User: The target is a cyclic nucleotide-binding domain-containing protein from Janthinobacterium.

Target sequence: MRVAIVPRDNADLLVHRVSSRGLARGDAVWYITRDRQEATARVFFVSQGMAQLKICFVDSHGEAGWQVPRPRHIQL

Starting nanobody, numbered sequentially: DVQLVESGGGSVQAGGSLRLSCAASGKSFFIWSYGWFRQAPGKEREGVAAGDAIDGDTYYADSVKGRFTVSLDNAENTVYLQMNSLKPEDTALYYCAALVEYDDSSGKPVMQWYWGQGTQVTVSS

Computed backbone of the complex, before any changes:
């Protein structure tokens, strides 16, 4: 899936990044890894014009979440 | 902080080839994604080629597909664009871009796009 990192006001999804796989849950709390064997989903980070999903990283779990209705075809 | 510097631009006749380089420098960082953009006079900037450093996936604009090849040398932190079978319509200012991850002063990971200053490519008929 092609994803762009954008300012908060332009994001479809606010994402809280966590430091271990065991802490990741739902659509909005991500464990981002460079290890292909650890990853459960493939993300290709691209510019906004090429993206299927626009995200912004946030510092707390309480801020994380969809800013638009969840797209039916998106798998996270 | 990270800096991108392009090189390899110049003038070439139609049908020729050029190889653009983009050296990334800075303290301890990781490139997640890399790409090339171009802007011709009076036109909007357009994406030309992009690559994913983890899985090696690439994406090309239809106008350059089959003629241009983007690549990354991870050991040298250098992004390349091989441009073959060049046409006059490829004339533009070419920009390198990369999504880079580094730890800020507090040790927190930051992912941010960096852009080069651009290198001119001119293709004459």
């Amino acid at each position: 899936m092609r994803v762009a990192i954008v300012p908060r006001d332009n994001a479809d999804l606010l994402v809280h990044r966590v430091s271990s796989r065991g802490l990741a849950r739902g659509d909005a709390v991500w464990y981002i890894t460079r290890d292909r064997q650890e990853a459960t989903a493939r993300v290709f980070f691209v510019s906004q014009g090429m993206a299927q999903l626009k995200i912004c990283f946030v510092d707390s779990h309480g801020e994380a979440g969809w800013q638009v209705p969840r797209p039916r075809h998106i798998q996270l | 902080d990270v800096q991108l510097v392009e090189s390899g631009g110049g003038s070439v006749q139609a049908g020729g080839s050029l190889r653009l380089s983009c050296a990334a420098s800075g303290k301890s960082f990781f490139i997640w994604s890399y790409g090339w953009f171009r802007q011709a006079p009076g036109k909007e900037r357009e994406g030309v080629a992009a690559g994913d450093a983890i899985d090696g996936d690439t994406y090309y604009a239809d106008s350059v597909k089959g003629r241009f090849t983007v690549s990354l040398d991870n050991a040298e932190n250098t992004v390349y664009l091989q441009m073959n079978s060049l046409k006059p319509e490829d004339t533009a200012l070419y920009y390198c871009a990369a999504l880079v991850e580094y730890d800020d002063s507090s040790g927190k990971p930051v992912m941010q796009w960096y852009w080069g200053q651009g290198t001119q490519v001119t293709v004459s008929s």

Advisor: Every structure and effect on binding here is a computed prediction, not a measurement.

User: Would you expect D55L to help this binder engage the target?

Advisor: No, it should hinder engagement. D55, in CDR2, forms salt bridges with the target's R36 and R42. Leucine cannot pair with these arginines, which may be why the variant has no reliable modelled placement.

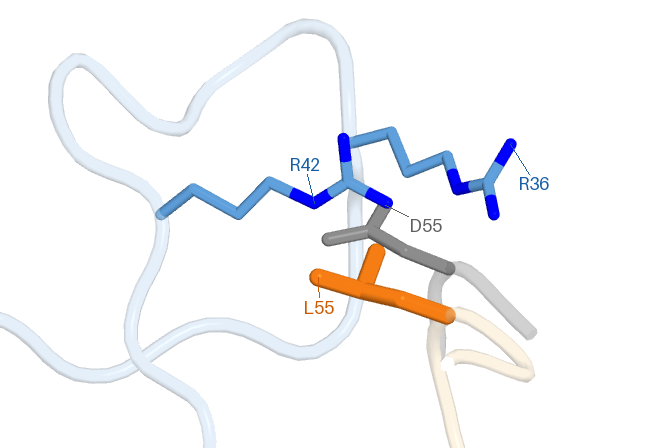
D55L beside target R36 and R42, with the old side chain gray, the new one orange and target residues blue. Here and below, any dashes link polar atoms that lie close in one sampled model; a bond that most other predictions lack is treated as absent in the text.

User: Where does F30S/K108R land relative to the baseline?

Advisor: Far below it, with no convincing predicted complex. F30 in CDR1 rests against target R34, and K108 in CDR3 pairs with target D59. Arginine keeps the charge while serine gives up the ring, so F30S is the likelier cause.

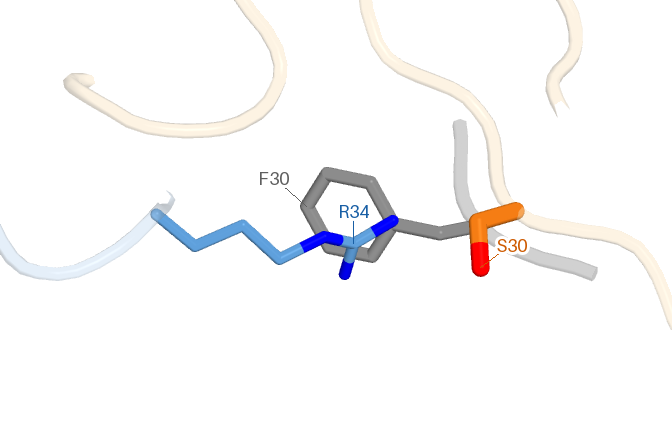
F30S with target R34.

User: How does I54E/Y59Q change binding?

Advisor: It sharply erodes predicted binding, leaving the pose uncertain. In CDR2, I54 lies against target R34 and Y59 against target M50. Both substitutions trade greasy or aromatic surface for polar groups, and either could be responsible.

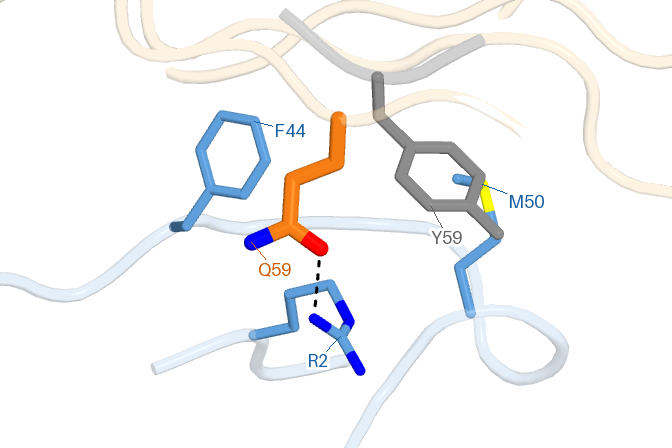
Y59Q with target R2, F44 and M50.

User: Does binding go down with K108R alone?

Advisor: No, it is predicted to stay level. Arginine keeps the salt bridge with target D59, which points to F30S as the main problem in the earlier pair.

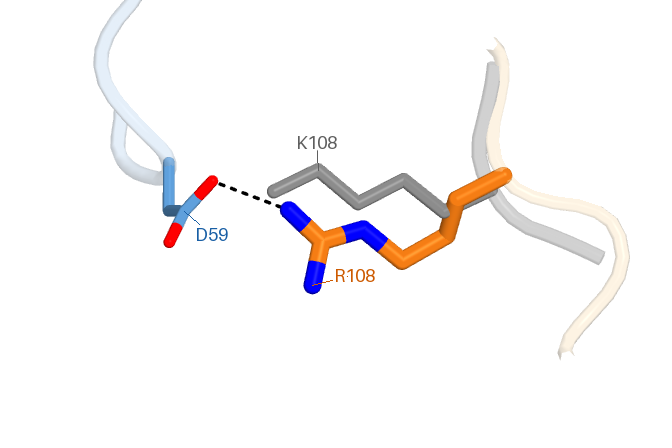
K108R with target D59.

User: Is the effect of D52S on affinity positive, negative or null?

Advisor: Positive, as modelled, so this becomes the baseline. CDR2 residue 52 sits against target F44 before and after. A small neutral side chain probably suits that aromatic ring better than a carboxylate, which is costly to shield from water.

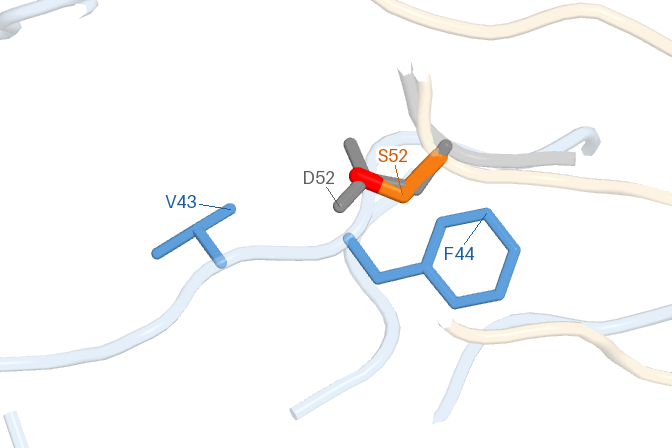
D52S with target V43 and F44.

User: Is S33R likely to hurt the interaction?

Advisor: Yes, it likely hurts badly, and no dependable pose emerges. S33 in CDR1 touches target F45 and hydrogen-bonds to its backbone. Arginine is probably too long for such a close approach to the strand.

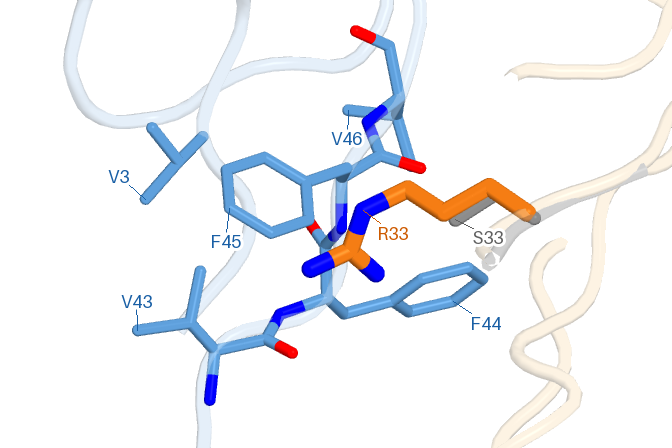
S33R laid onto the earlier design's pose, with target V3, V43, F44, F45 and V46.

User: Would you expect G51Q to help?

Advisor: Yes, it should help, and it joins D52S in the baseline. The contacts do not explain why: either residue at this CDR2 position only grazes target F44, and the binder's S33 loses its packing against target F45.

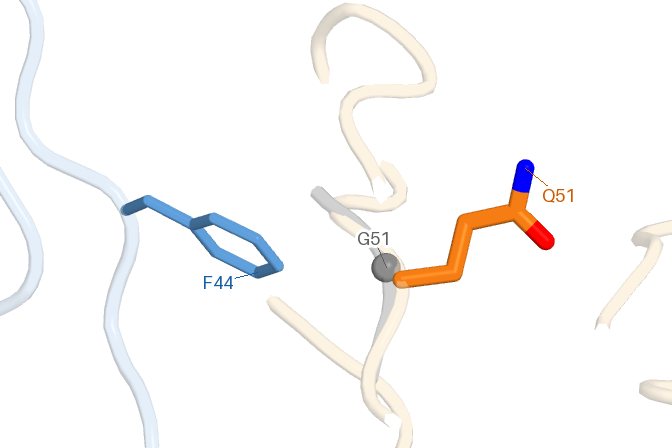
G51Q with target F44.

User: Where does D55F/W113N land?

Advisor: Far below the baseline in the predictions. F55 lies against target R36 and R42 but gives up the salt bridge to R42. In CDR3, W113 covers target V46, whereas asparagine just brushes target I5 and S47. Framework F37 gains contact with target M50, but losing the charge, the large ring or both seems to outweigh that.

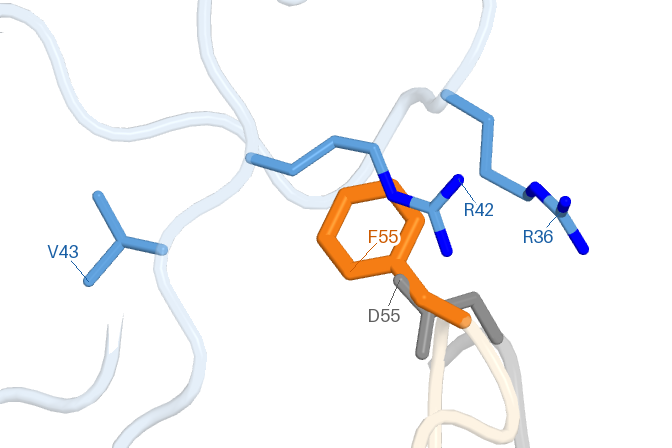
D55F with target R36, R42 and V43.

User: What does I54W/D103T do to binding?

Advisor: It boosts predicted binding, and both substitutions carry forward. In the baseline, I54 only skims target R34 and R36. Tryptophan packs against target R34, R36, A39 and R42 and hydrogen-bonds to the backbone of T33 and R34, as suits a broad ring with an NH donor. The binder's M111 also reaches target I32, though its D57 loses a salt bridge to target R42.

CDR3 residue 103 makes no lasting contact either way, so W54 is the likelier contributor, but neither substitution is tested alone.

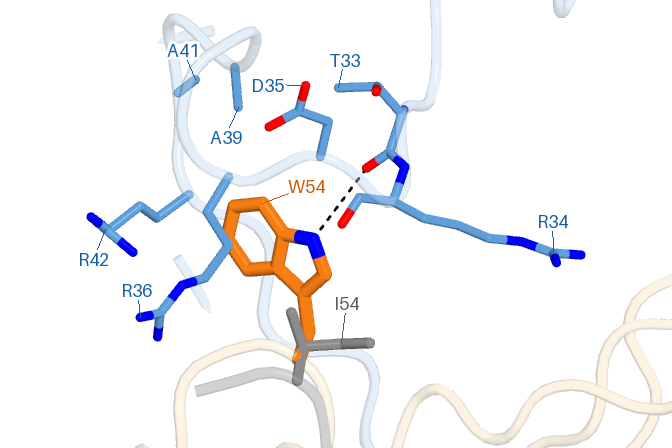
I54W with target T33, R34, D35, R36, A39, A41 and R42.

User: Does binding drop after F30L/E101D?

Advisor: Yes, it is predicted to drop. L30 still touches target R34. E101 in CDR3 bridges target R17 and R34, but the shorter aspartate reaches only R17. The binder's W54 also loses its hydrogen bond to target T33 and its contact with A39. Shorter reach is a plausible cause, though F30L may contribute.

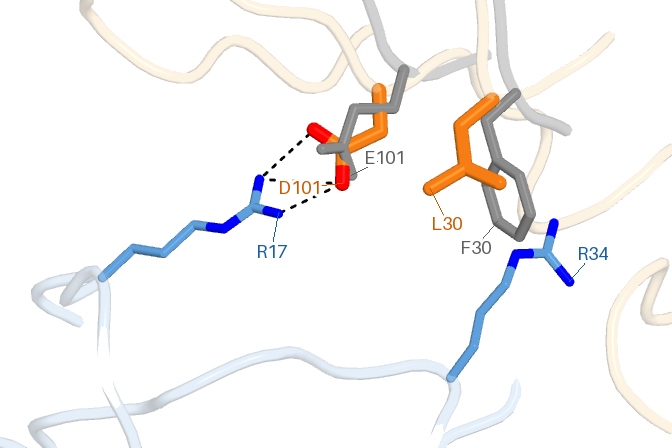
E101D and F30L with target R17 and R34.

User: Is reverting with Q51G positive, negative or null?

Advisor: Negative for predicted affinity, so Q51 stays. Residue 51 still hardly meets target F44. The binder's S33 regains packing on target F45, but its W32 loses that residue and its M111 loses target I32. Glutamine may act indirectly, by shaping the binding face.

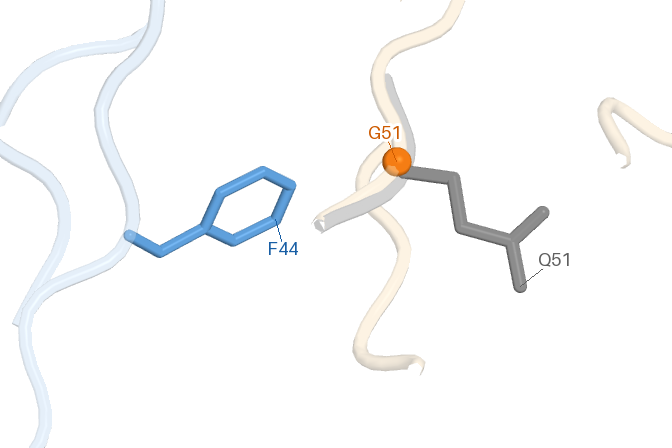
Q51G with target F44.

User: Is F30S/W113Y likely to hurt?

Advisor: Yes, a large loss is expected. Y113 gains contacts, packing against target I5, V46 and S47 and hydrogen-bonding to the backbone of I5 and V46. But S30 scarcely reaches target R34, the binder's W32 loses it, and W54 loses its backbone hydrogen bonds. As with the earlier F30S variant, this suggests that R34 needs cover, although the effect of Y113 alone is unknown.

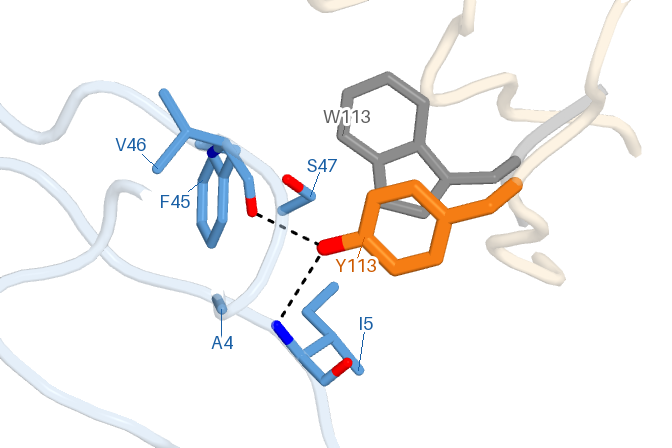
W113Y with target A4, I5, F45, V46 and S47.

User: Should S52T help the binder engage?

Advisor: No, it should hinder engagement severely, and the binder cannot be placed with confidence. S52 sits against target F44, where threonine's extra methyl group may not fit.

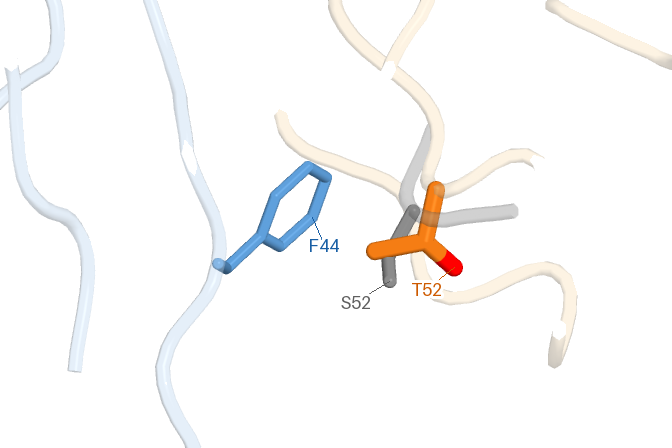
S52T with target F44.

User: How does S52G/T58S compare with the baseline?

Advisor: It is predicted to fall far below. Glycine gives up most of the contact with target F44, which CDR2 residue 58 only grazes in either form. The binder's D57 regains its salt bridge to target R42, but W54 loses its backbone hydrogen bonds and target A39. Trimming these side chains may loosen the loop.

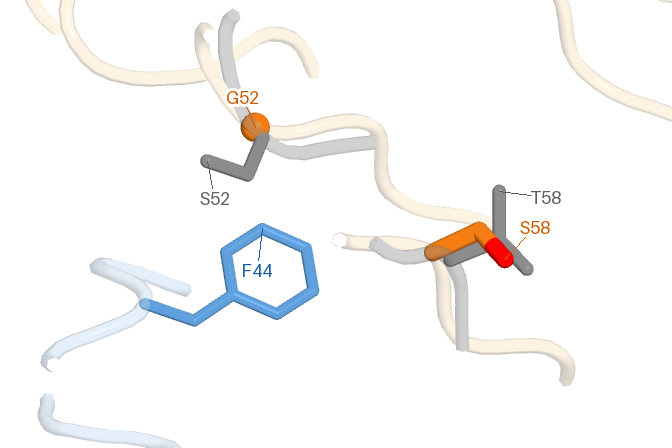
S52G and T58S with target F44.

User: How does T58W change binding?

Advisor: It erodes modelled binding sharply. Threonine lightly touches target F44, tryptophan finds no stable contact, and the binder's W54 loses its hydrogen bond to target T33. These small changes do not fully explain so large a loss.

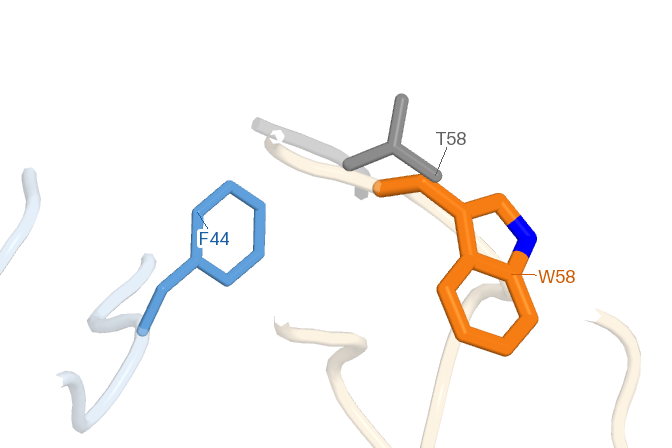
T58W with target F44.

User: Does binding go down with D55W?

Advisor: Yes, in the prediction it does. W55 lies against target R36, A39 and R42 and hydrogen-bonds to the backbone of V43, but forfeits the salt bridge to R42, which the binder's D57 picks up. Neighbouring W54 trades its hydrogen bonds to target T33 and R34 for one to R36. Every uncharged replacement at 55 appears in a poorer variant, suggesting that the arginines favor an acid here.

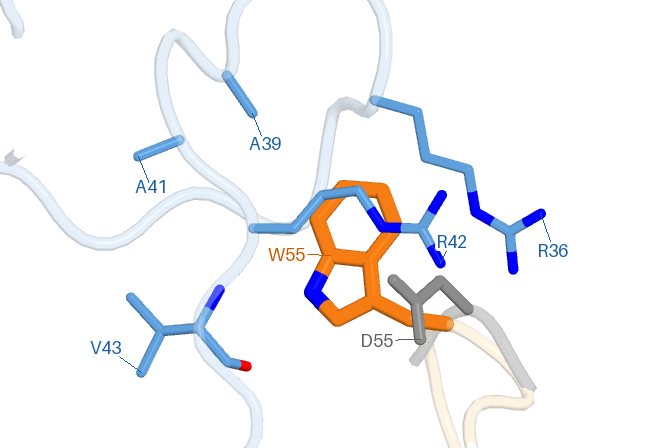
D55W with target R36, A39, A41, R42 and V43.

User: Is F30L/D57G positive, negative or null for affinity?

Advisor: Negative, as computed. L30 stays against target R34, but glycine removes most of the packing of CDR2 residue 57 on target F44. The binder's I31 gains a backbone hydrogen bond to target R34, while E101 loses its salt bridge there and W54 loses its hydrogen bond to target T33. Either substitution could be to blame.

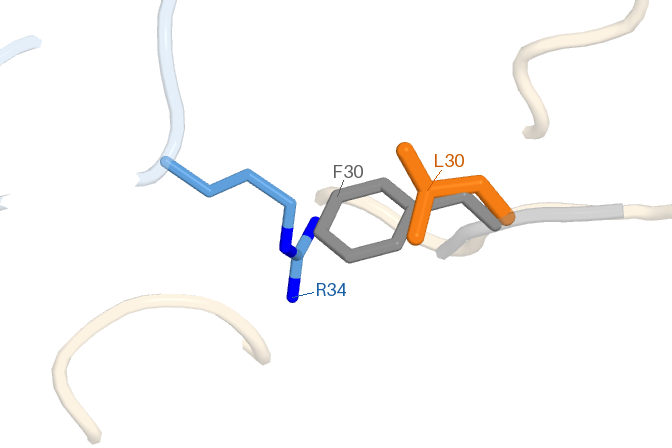
F30L with target R34.

User: Is M111F likely to hurt the interaction?

Advisor: No, it probably stays the same, and the baseline keeps M111. Both side chains at this CDR3 position fill the hydrophobic patch of target I5, I32, F45 and F57. Nearby contacts shift without net benefit: target R17 loses its salt bridge with the binder's E101, gains a backbone hydrogen bond from P109 and comes close to the like-charged K108.

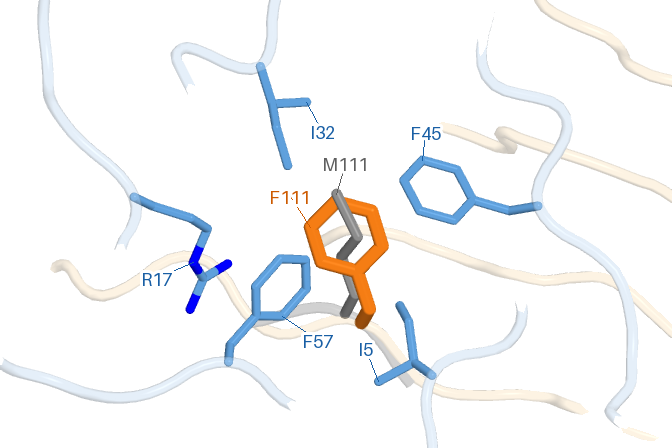
M111F with target I5, R17, I32, F45 and F57.

User: Where does F30L/S52P land?

Advisor: Far below the baseline in predicted binding. L30 and P52 still touch target R34 and F44 respectively, but the binder's W54 loses its backbone hydrogen bonds and its packing on target R36. Proline may distort CDR2, though the effect of F30L cannot be separated out.

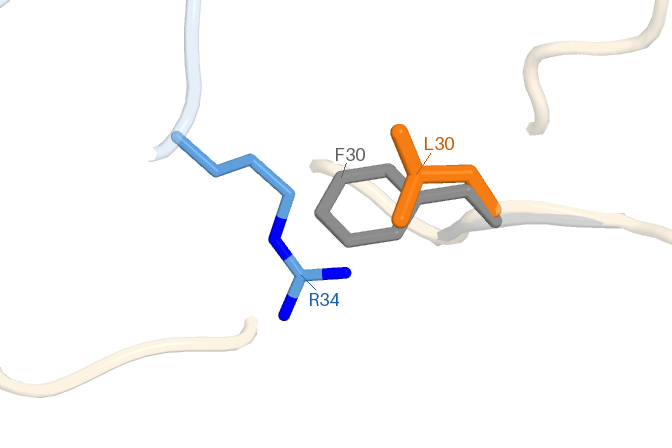
F30L with target R34.

User: Which design is best overall?

Advisor: The one carrying G51Q/D52S/I54W/D103T. It has a confident modelled interface and is predicted to bind far better than the start.

Its sequence: DVQLVESGGGSVQAGGSLRLSCAASGKSFFIWSYGWFRQAPGKEREGVAAQSAWDGDTYYADSVKGRFTVSLDNAENTVYLQMNSLKPEDTALYYCAALVEYTDSSGKPVMQWYWGQGTQVTVSS

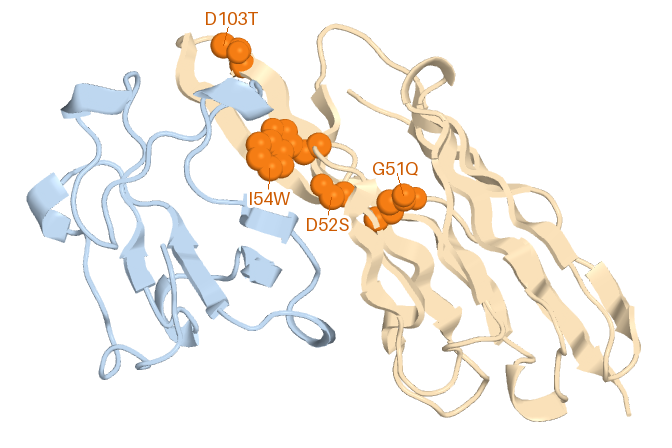
The final complex, with the target pale blue, the binder pale orange and side chains that differ from the start as orange spheres.

User: What does this target want from a binder?

Advisor: The predictions favor aromatic cover and acidic partners for its arginines. The binder's F30, W32 and W54 surround target R34, with W54 also hydrogen-bonding to the loop backbone. The binder's D55 pairs with target R42, and its longer E101 spans target R17 and R34. Opposite target D59, lysine or arginine serves at binder position 108.

Along the target's strands, they favor serine at binder position 52 against F44 and at 33 against the F45 backbone, with Q51 apparently helping indirectly. Methionine or phenylalanine at 111 fills the hydrophobic patch around target I5 and F45. The binder's W113 and Y59 cover target V46 and M50 respectively, and are replaced only in paired variants, all of them poorer.

They disfavor hydrophobic replacements for the binder's D55, arginine at 33, tryptophan at 58, and even threonine at 52. Shrinking F30 or putting glycine or proline at 52 also looks risky, though that evidence comes from paired substitutions. Extra contacts are no guarantee of improvement, particularly when W54 loses its hold on the target backbone.